# Shaping a nanobody against a spore coat protein U/FanG domain

An aspartate sits in a loop of the target, a bacterial spore coat protein U/FanG domain-containing protein, offering a negative charge beside strands that carry hydrophobic side chains.

The target sequence is: MAYDFARNGIIDLLGLLGGTTPKAVPIYMRTQIGSNVAAGLYQENLTVAWSWDYCSGIGALGICLGRDVGSGTKTLNVSLTVTNDCQITTPDISFSSAPVVAGFGTVSQSLNVSCTKGSNYTVGLDDGQNVSGGRRRMKSSANNYLAYDIFKSAGTVRWGSSGAARRASTDADVNPGAGTGIGSQVFNYNAKVYTDQATPPAATYSDSVILDVQF

The starting nanobody is: QLQLQESGPGLVKPSETLSLTCTVSGGFIFFGNSNWGWIRQPPGKGLEWIGDIDSSGTTDYNPSLENRVTISVDTSKNQFSLKLSSVTAADTAVYYCARFKVQPGKRRIVIVRGQGTLVTVSS

The predicted pose of the binder on its target:
């Protein structure tokens, strides 16, 4: 890379040359798109080498009166910290309308997770906003409740937020193991309305469930 | 390794302001594509999202709390804070600071959280 320092071709870092303004040469760096590396600190030392050859003045007959030729180097320390992170995609859970609780069908859906390469992680679902008696509940605007839950894979084990109720990356239904960086790991689940409850008044029932990842 | 640690008084009197600070180590809060904020868990109840702040200073608060909540960032100390005004006994909870990933449709995923600190509102 070549830069022209029109005044005198000298970088005046201390401003000691009278009447000169320091010239800045920008150096730009970026990572490659699509890099897939494990979490950690990545460091590199680059040697920046430069040279100059300029005339500070033109004299009689067009002869260079003040040729300045030189070179220099500087170590540029570059570091990048890669931290554990995840991208997660899931749809909302929606039960179809039903006149009685026995009429609700199972909602089978999937959570797609892509976490930092090599990461060990767990995924938890909290109890929602209206938990009672170990069951999640949806709530109407009239403060009526409809109990439901979310179960691991196609089974009957409740998906929760603590200990063994969480799902480890090694328990993914698709691509089990440590995080892959770019590729998806899939966690299937079934949502069900409990049929051993009285049918509440007709209304729209909703709940919010917090999903968390722990590394 | 990114770590979050809550600090602040464990006891707050009714009508006063609850004030907590989260200290972040192993990473920077002012850089990146993350939101930083707070969750709480009242005794025997589920987790409740309180709010968060992004790197531009834009805040988003739980509508049920928004008139009482302020979340702020001190980038020089790599800290963010919660102020919850006019507290009552209903505000007794374990408070967690957290790093969130915000998905389309304003869904939040908790990526990292602290260990939590119990705050009791009592005379």
């Amino acid at each position: 890379m070549a830069y022209d320092f029109a005044r005198n071709g000298i970088i005046d870092l201390l401003g000691l040359l009278g009447g000169t303004t320091p010239k800045a040469v920008p150096i730009y760096m970026r990572t490659q798109i699509g890099s897939n590396v494990a979490a950690g600190l990545y460091q590199e030392n680059l040697t920046v080498a430069w040279s100059w050859d300029y005339c500070s003045g033109i004299g009689a007959l067009g002869i260079c009166l003040g040729r300045d030729v030189g070179s220099g180097t500087k170590t540029l320390n570059v570091s990048l910290t890669v931290t554990n992170d995840c991208q997660i995609t899931t749809p909302d859970i929606s039960f179809s309308s039903a006149p009685v609780v026995a009429g609700f069908g199972t909602v089978s859906q999937s959570l797609n997770v892509s976490c930092t390469k090599g990461s060990n992680y767990t995924v938890g679902l909290d109890d929602g906003q209206n938990v009672s008696g170990g069951r999640r509940r949806m709530k109407s605007s009239a403060n009526n409740y409809l109990a439901y839950d979310i179960f691991k894979s196609a089974g009957t084990v409740r998906w929760g937020s603590s200990g063994a109720a969480r799902r480890a990356s090694t328990d993914a239904d698709v691509n089990p193991g440590a995080g892959t960086g770019i590729g998806s790991q899939v966690f299937n689940y079934n949502a069900k309305v409990y049929t051993d409850q009285a049918t509440p008044p007709a209304a729209t029932y909703s709940d919010s469930v917090i999903l968390d990842v722990q590394f | 390794q990114l770590q979050l640690q809550e600090s602040g008084p464990g006891l707050v009197k009714p009508s006063e302001t609850l004030s907590l600070t989260c200290t972040v180590s192993g990473g920077f809060i002012f850089f990146g594509n993350s939101n930083w904020g707070w969750i709480r868990q009242p005794p025997g109840k589920g987790l409740e999202w309180i709010g968060d702040i992004d790197s531009s200073g834009t805040t988003d608060y739980n509508p049920s709390l928004e008139n009482r909540v302020t979340i702020s960032v001190d980038t020089s100390k790599n800290q963010f804070s919660l102020k919850l005004s006019s507290v009552t006994a209903a505000d007794t909870a374990v408070y967690y600071c957290a790093r969130f990933k915000v998905q389309p449709g304003k869904r939040r995923i908790v990526i990292v959280r602290g260990q939590g600190t119990l705050v009791t509102v009592s005379s």

All structures here are predicted, and effects on binding are computed from their interfaces, not measured. Numbering runs sequentially along each chain and follows no antibody scheme.

At the start, the binder's CDR3 loop makes most of the contacts. Its Arg99 and Lys101 form salt bridges with that aspartate, target Asp85, while its Val110 pairs backbone to backbone with target Leu211 and Val213. Each mutant is built on and compared with the reference, the best design so far. Residues belong to the binder unless marked as the target's.

## Phe31Ser and Arg107Lys

What follows from a polar residue in CDR1 and a different cation in CDR3? The mutant comes out ahead in the prediction and becomes the reference. Lys107 keeps arginine's salt bridge to target Asp92 and hydrogen bond to the backbone of target Thr90. Position 31 makes no lasting contact either way, so the contacts leave the gain unexplained.

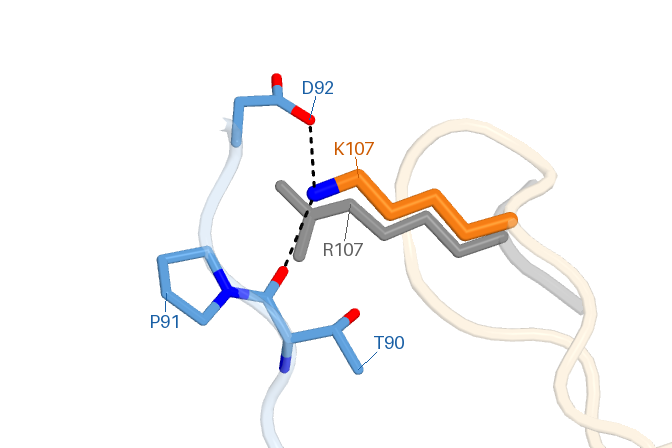
Arg107Lys beside target Thr90, Pro91 and Asp92, with the old side chain gray, the new one orange and target residues blue. Throughout, dashed lines are the polar contacts of just the one model drawn; the description keeps to bonds found in a majority of the models.

## Phe28Leu, Phe30Gly and Ser31Tyr

Does rearranging the aromatics of CDR1 matter? Predicted binding is about level, and the reference stays. None of these positions engages the target steadily before or after, which probably explains the tolerance.

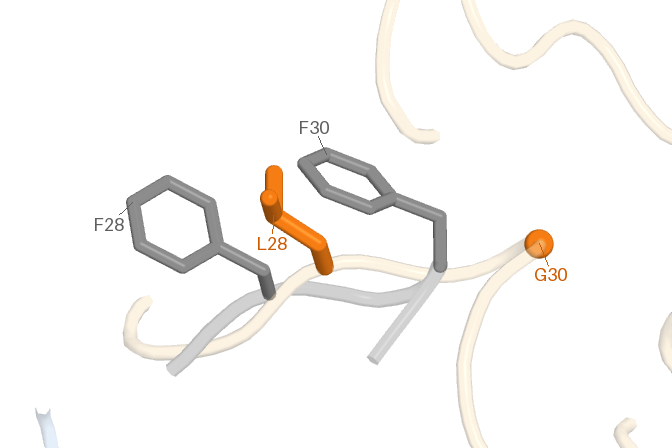
Phe28Leu and Phe30Gly, with no target residue near enough to draw.

## Ile109Trp, Val110Trp and Ile111Glu

How do two tryptophans and an acid fare in CDR3? They come out far behind in the prediction, with no reliable placement on the target. In the reference, Ile109 rests against target Ile88, Thr90 and Leu211, and Val110 against target Ile210 and Asp212. The rings may crowd these surfaces, and Glu111 may be repelled by target Asp85.

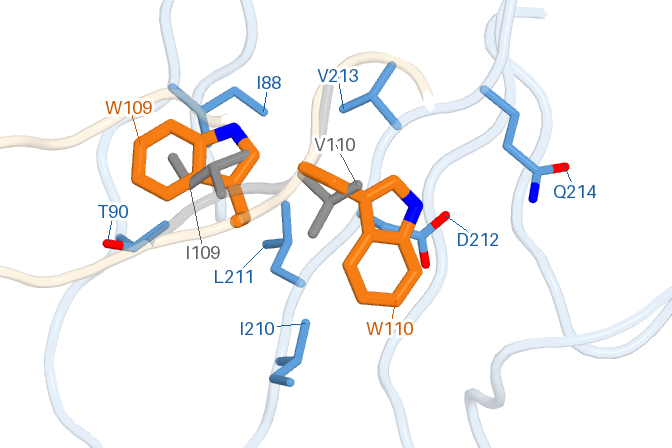
Val110Trp and Ile109Trp, laid onto the reference pose, near target Ile88, Thr90 and Ile210 through Gln214.

## Gly26Ser, Arg108Lys and Ile109Pro

What if proline accompanies two milder substitutions? The mutant is predicted to bind much more weakly, and its position is uncertain. Gly26 and Arg108 only graze the target in the reference. Proline is the likeliest cause, since it shrinks the side chain facing target Ile88 and Leu211 and could distort the neighbouring backbone pairing.

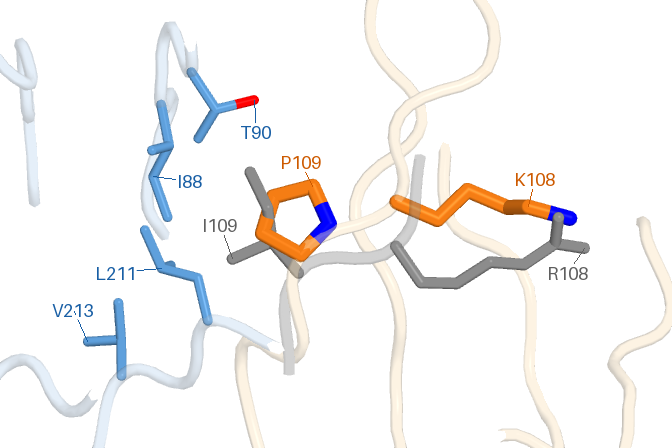
Ile109Pro and Arg108Lys near target Ile88, Thr90, Leu211 and Val213.

## Arg99Gly, Arg108Leu and Ile111Leu

What happens when two arginines go and position 111 becomes leucine? The prediction puts this mutant far behind, without a dependable binding mode. Glycine cannot reproduce the salt bridge from Arg99 to target Asp85. That loss is a plausible cause, as Arg108 and Ile111 make only faint contacts.

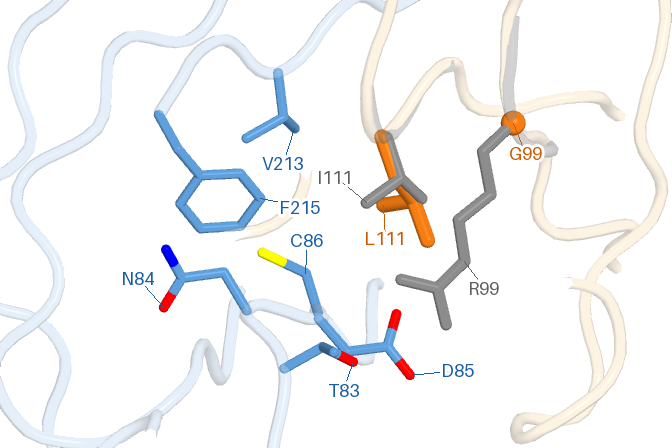
Ile111Leu and Arg99Gly near target Asn84, Asp85, Cys86 and Val213.

## Gly26Gln and Val110His

How do larger polar side chains do here? Binding is predicted to be weaker, and the complex is not modelled with confidence. Histidine may fit less well than valine against target Ile210 and Asp212, though glutamine also adds bulk near target Thr81 and Thr83.

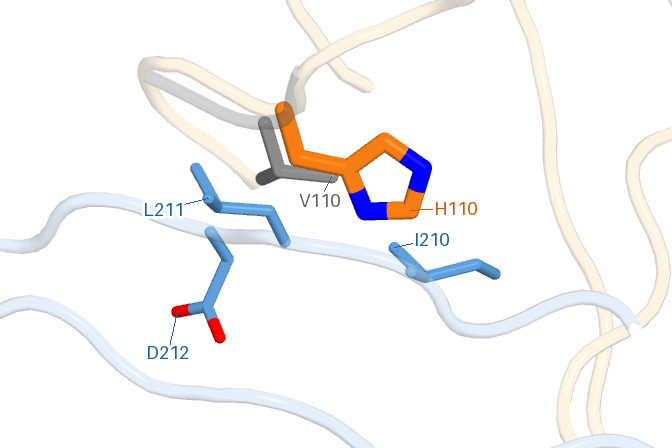
Val110His beside target Ile210, Leu211 and Asp212.

## Gly26Tyr, Lys101Gly and Ile111Phe

What comes of adding two rings and removing a lysine? The mutant falls far behind in the prediction and has no clear docking position. Gly101 cannot bridge to target Asp85 as lysine does, and the rings may need more room than Gly26 and Ile111 occupy.

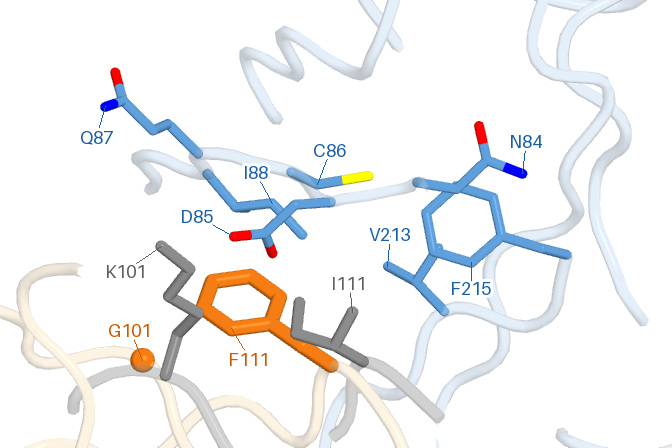
Ile111Phe and Lys101Gly near target Asp85, Cys86, Val213 and Phe215.

## Lys101Gln, Lys107Asn and Ile111Leu

What do neutral amides do in place of lysines, alongside Leu111? Much weaker binding is predicted, with no trustworthy pose. Amides can form hydrogen bonds but cannot keep the salt bridges to target Asp85 and Asp92, which suggests that this acidic stretch favors positive charge.

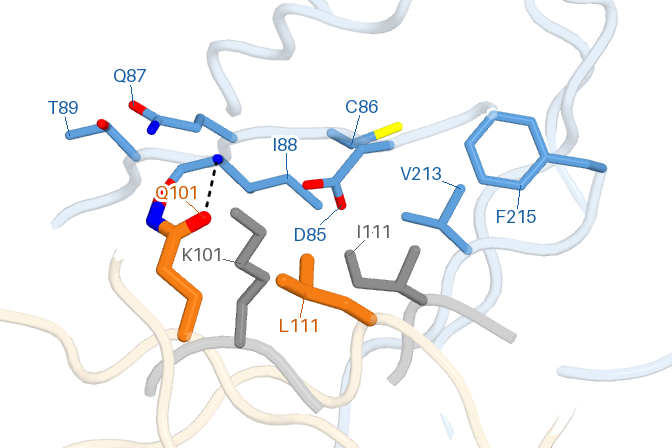
Ile111Leu and Lys101Gln near target Asp85, Cys86, Ile88 and Val213.

## Arg99His, Lys101Trp and Gln103Ile

How does a less charged CDR3 compare? It comes out far behind in the prediction, its placement unresolved. Both cationic partners of target Asp85 are replaced, as is the amide that bonds to the backbone of target Ile88. Histidine is mostly uncharged at neutral pH, so it is probably a poor stand-in for arginine.

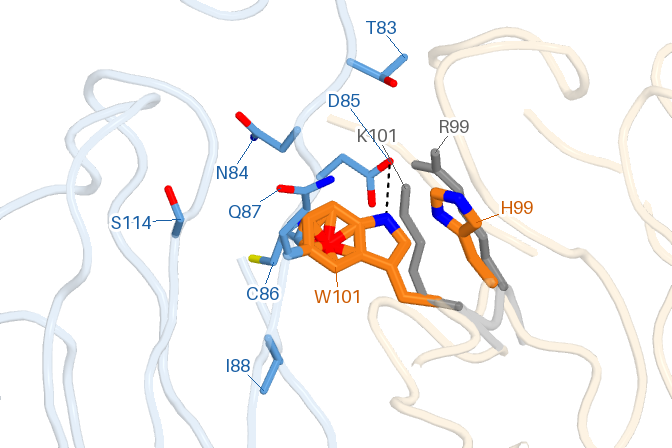
Lys101Trp and Arg99His along target Thr83 through Ile88.

## Gly26Leu, Arg108Ser and Ile109Phe

What about a ring at 109 with two peripheral substitutions? This mutant is predicted to bind more weakly, and no convincing complex emerges. Phenylalanine stays hydrophobic, but its flat shape may suit target Ile88 and Leu211 less well than isoleucine does. The other substitutions could also contribute.

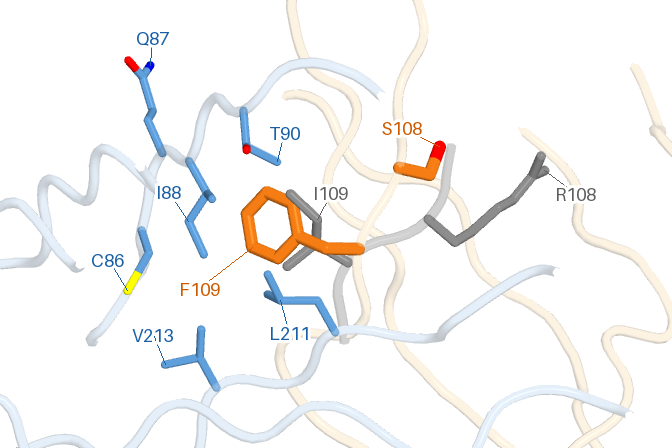
Ile109Phe and Arg108Ser near target Ile88, Thr90 and Leu211.

## Asp60Tyr, Ile111Leu and Val112Ala

What does a CDR2 tyrosine bring together with two aliphatic swaps? The mutant is predicted to bind more tightly, and all three substitutions carry forward. Where Ile111 only brushes the surface, Leu111 settles against target Asp85, Cys86 and Val213. Gln103 also gains packing against target Ile88.

Ala112 gives up valine's contact with target Phe215, and position 60 has no stable contact either way. Leucine's different branching may improve the fit, although it does not rescue the earlier mutants that lose salt bridges.

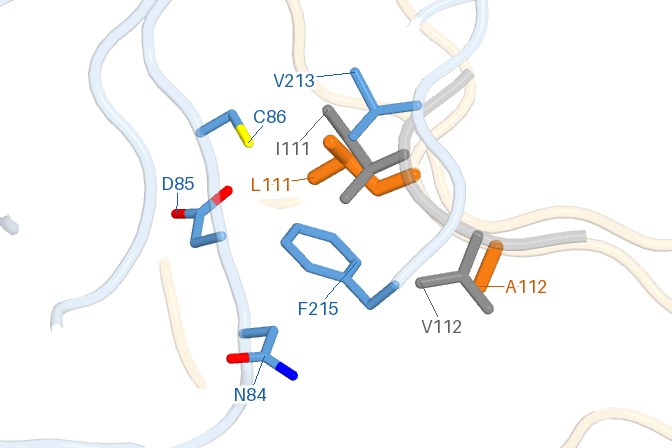
Ile111Leu and Val112Ala near target Asp85, Cys86, Val213 and Phe215.

## Arg108Tyr, Ile109Leu and Val110Ala

How does leucine fare at 109, flanked by tyrosine and alanine? The mutant lands far behind the new reference in the prediction and cannot be placed reliably. Arg108 has no steady partner to lose, so the cost may come from reshaping the contact with target Ile88 and Leu211 or trimming the one with target Asp212.

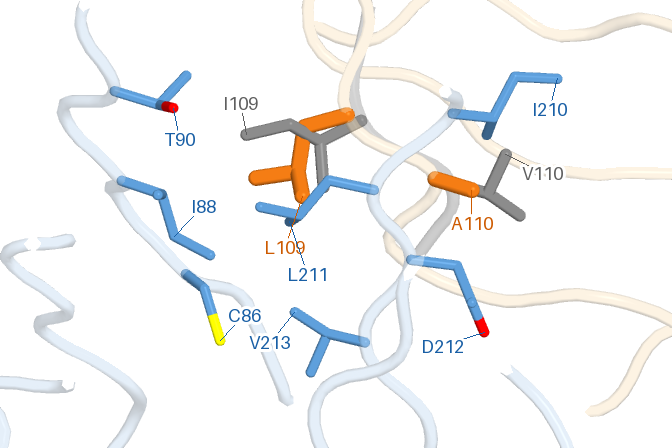
Val110Ala and Ile109Leu near target Ile88, Leu211 and Asp212.

## Phe30Gly, Gln103Ile and Lys106Asn

What if position 103 turns hydrophobic while two other side chains shrink? This combination comes out ahead in the prediction and becomes the reference. Ile103 loses glutamine's hydrogen bond to the backbone of target Ile88 but still lies against that residue, and a nonpolar match may compensate. Positions 30 and 106 have no regular contacts before or after, though they could act through loop shape.

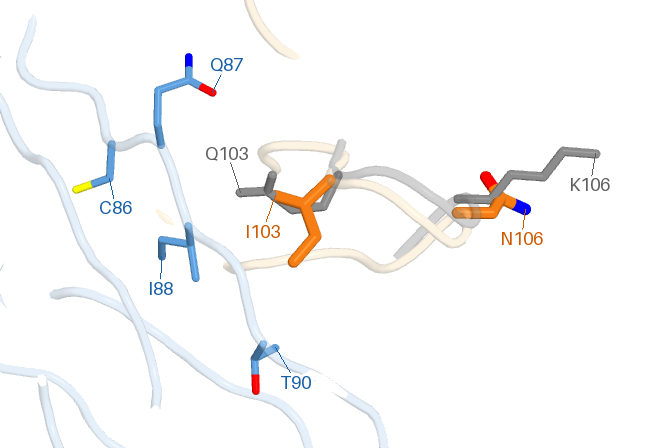
Gln103Ile and Lys106Asn near target Cys86, Gln87, Ile88 and Thr90.

## Arg99Tyr, Lys101Gly and Val110Gly

Where do a tyrosine and two glycines leave the binder? It is predicted to bind far more weakly, with an uncertain pose. The side chains bridging to target Asp85 are gone, including the arginine that also bonds to the backbone of target Asn84. Flexible Gly110 may further loosen the strand pairing.

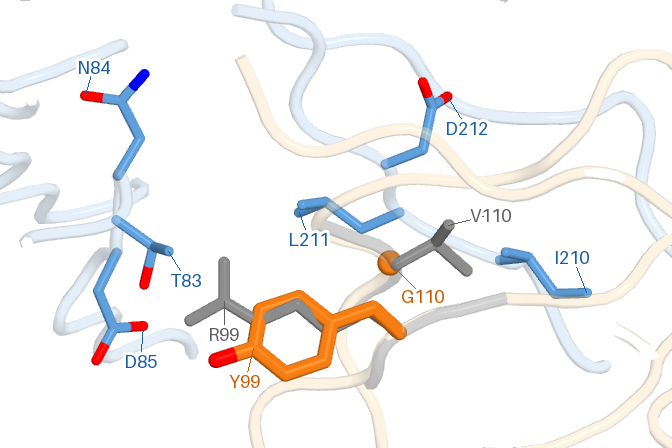
Val110Gly and Arg99Tyr, laid onto the reference pose, near target Asn84, Asp85, Leu211 and Asp212.

## Asn33Arg and Val110Lys

What does extra positive charge do near the target's acids? The mutant comes out behind in the prediction. Arg33, like asparagine, only skims target Asp85. Lys110 keeps the backbone pairing and lies against target Asp212 without forming a salt bridge. Framework residue Leu47 loses its packing against target Asp126, which may account for some of the decline.

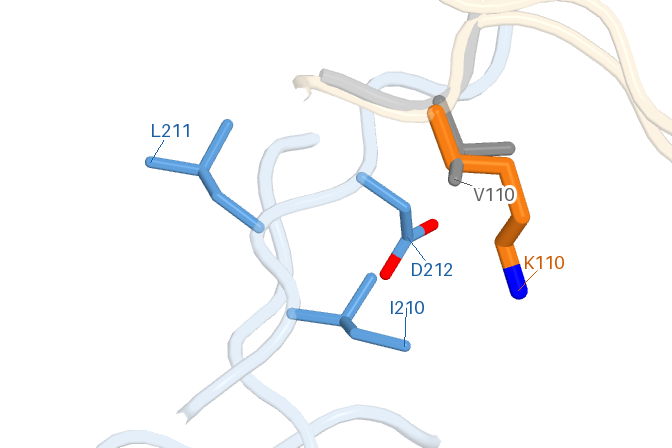
Val110Lys beside target Ile210, Leu211 and Asp212.

## Gly30Phe, Lys107Arg and Leu111Ile

What happens when three starting residues return? Predicted binding weakens. Arg107 makes the same bonds as lysine, and position 30 stays out of steady contact. Ile111, however, exchanges leucine's close fit for glancing contacts with target Asp85, Val213 and Phe215. This supports a preference for leucine without isolating it.

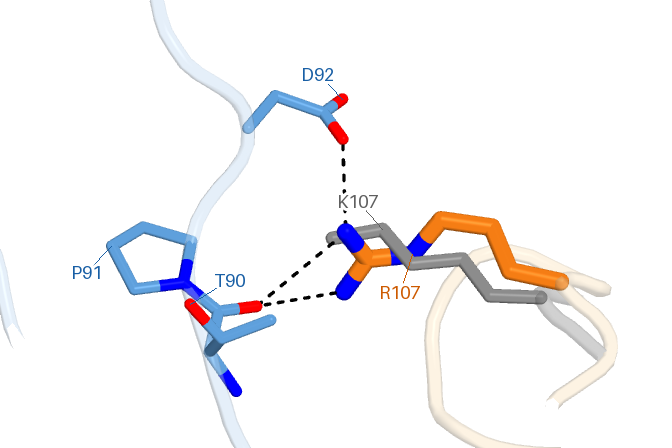
Lys107Arg beside target Thr90, Pro91 and Asp92.

## Lys101Asn, Ile103Gln and Leu111Met

How do two amides and a methionine compare? They trail the reference in the prediction. Asn101 trades the salt bridge for hydrogen bonds to target Asp85 and the backbone of target Cys86, while Gln103 meets target Ile88 only lightly. Met111 keeps leucine's partners and adds target Phe215, so the cost more likely lies at 101 or 103.

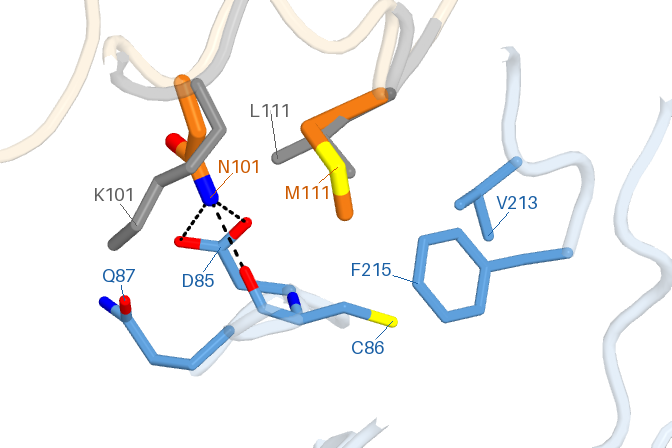
Leu111Met and Lys101Asn near target Asp85, Cys86, Val213 and Phe215.

## Gly27Tyr and Val110Thr

What is the effect of a CDR1 ring and a polar look-alike of valine? The mutant is predicted to bind much more weakly. Tyr27 gains firmer contact with target Thr83 and Thr110 keeps valine's contacts, but Leu111 no longer rests against target Val213. That loss may contribute, yet the contacts hardly explain so large a drop.

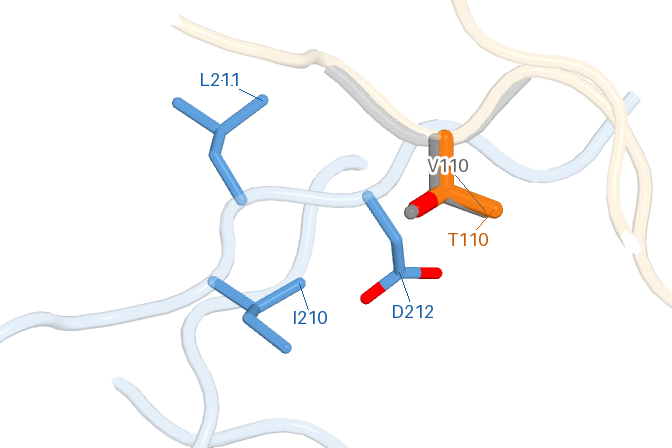
Val110Thr beside target Ile210, Leu211 and Asp212.

## The resulting design and what the target wants

The best design is the reference established by Phe30Gly, Gln103Ile and Lys106Asn, which also carries Phe31Ser, Asp60Tyr, Arg107Lys, Ile111Leu and Val112Ala. It comes out far ahead of the start in the prediction, and its interface is modelled with moderate confidence.

Its sequence is: QLQLQESGPGLVKPSETLSLTCTVSGGFIGSGNSNWGWIRQPPGKGLEWIGDIDSSGTTYYNPSLENRVTISVDTSKNQFSLKLSSVTAADTAVYYCARFKVIPGNKRIVLARGQGTLVTVSS

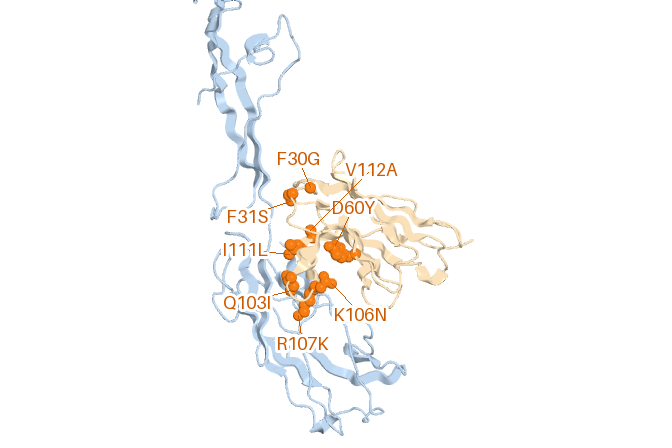
The whole final complex, with the target pale blue, the binder pale orange and side chains that differ from the start as orange spheres.

The predictions favor a CDR3 with well-placed positive charge: Arg99 and Lys101 facing target Asp85, and a cation at 107 facing target Asp92. Alongside these, they favor medium-sized aliphatic side chains, with Ile103 and Ile109 against target Ile88, Ile109 also reaching target Leu211, and Leu111 against target Cys86 and Val213. Valine is preferred at 110, where the backbone pairs with the target's strand. Outside CDR3, Leu47 adds support against target Asp126, Gln129 and Ile210.

The predictions disfavor neutralizing the partners of target Asp85 and replacing Ile109 or Val110, even with similar residues. Positions 28, 30 and 31 appear more tolerant. Because every mutant combines substitutions, each preference for a single residue remains an inference.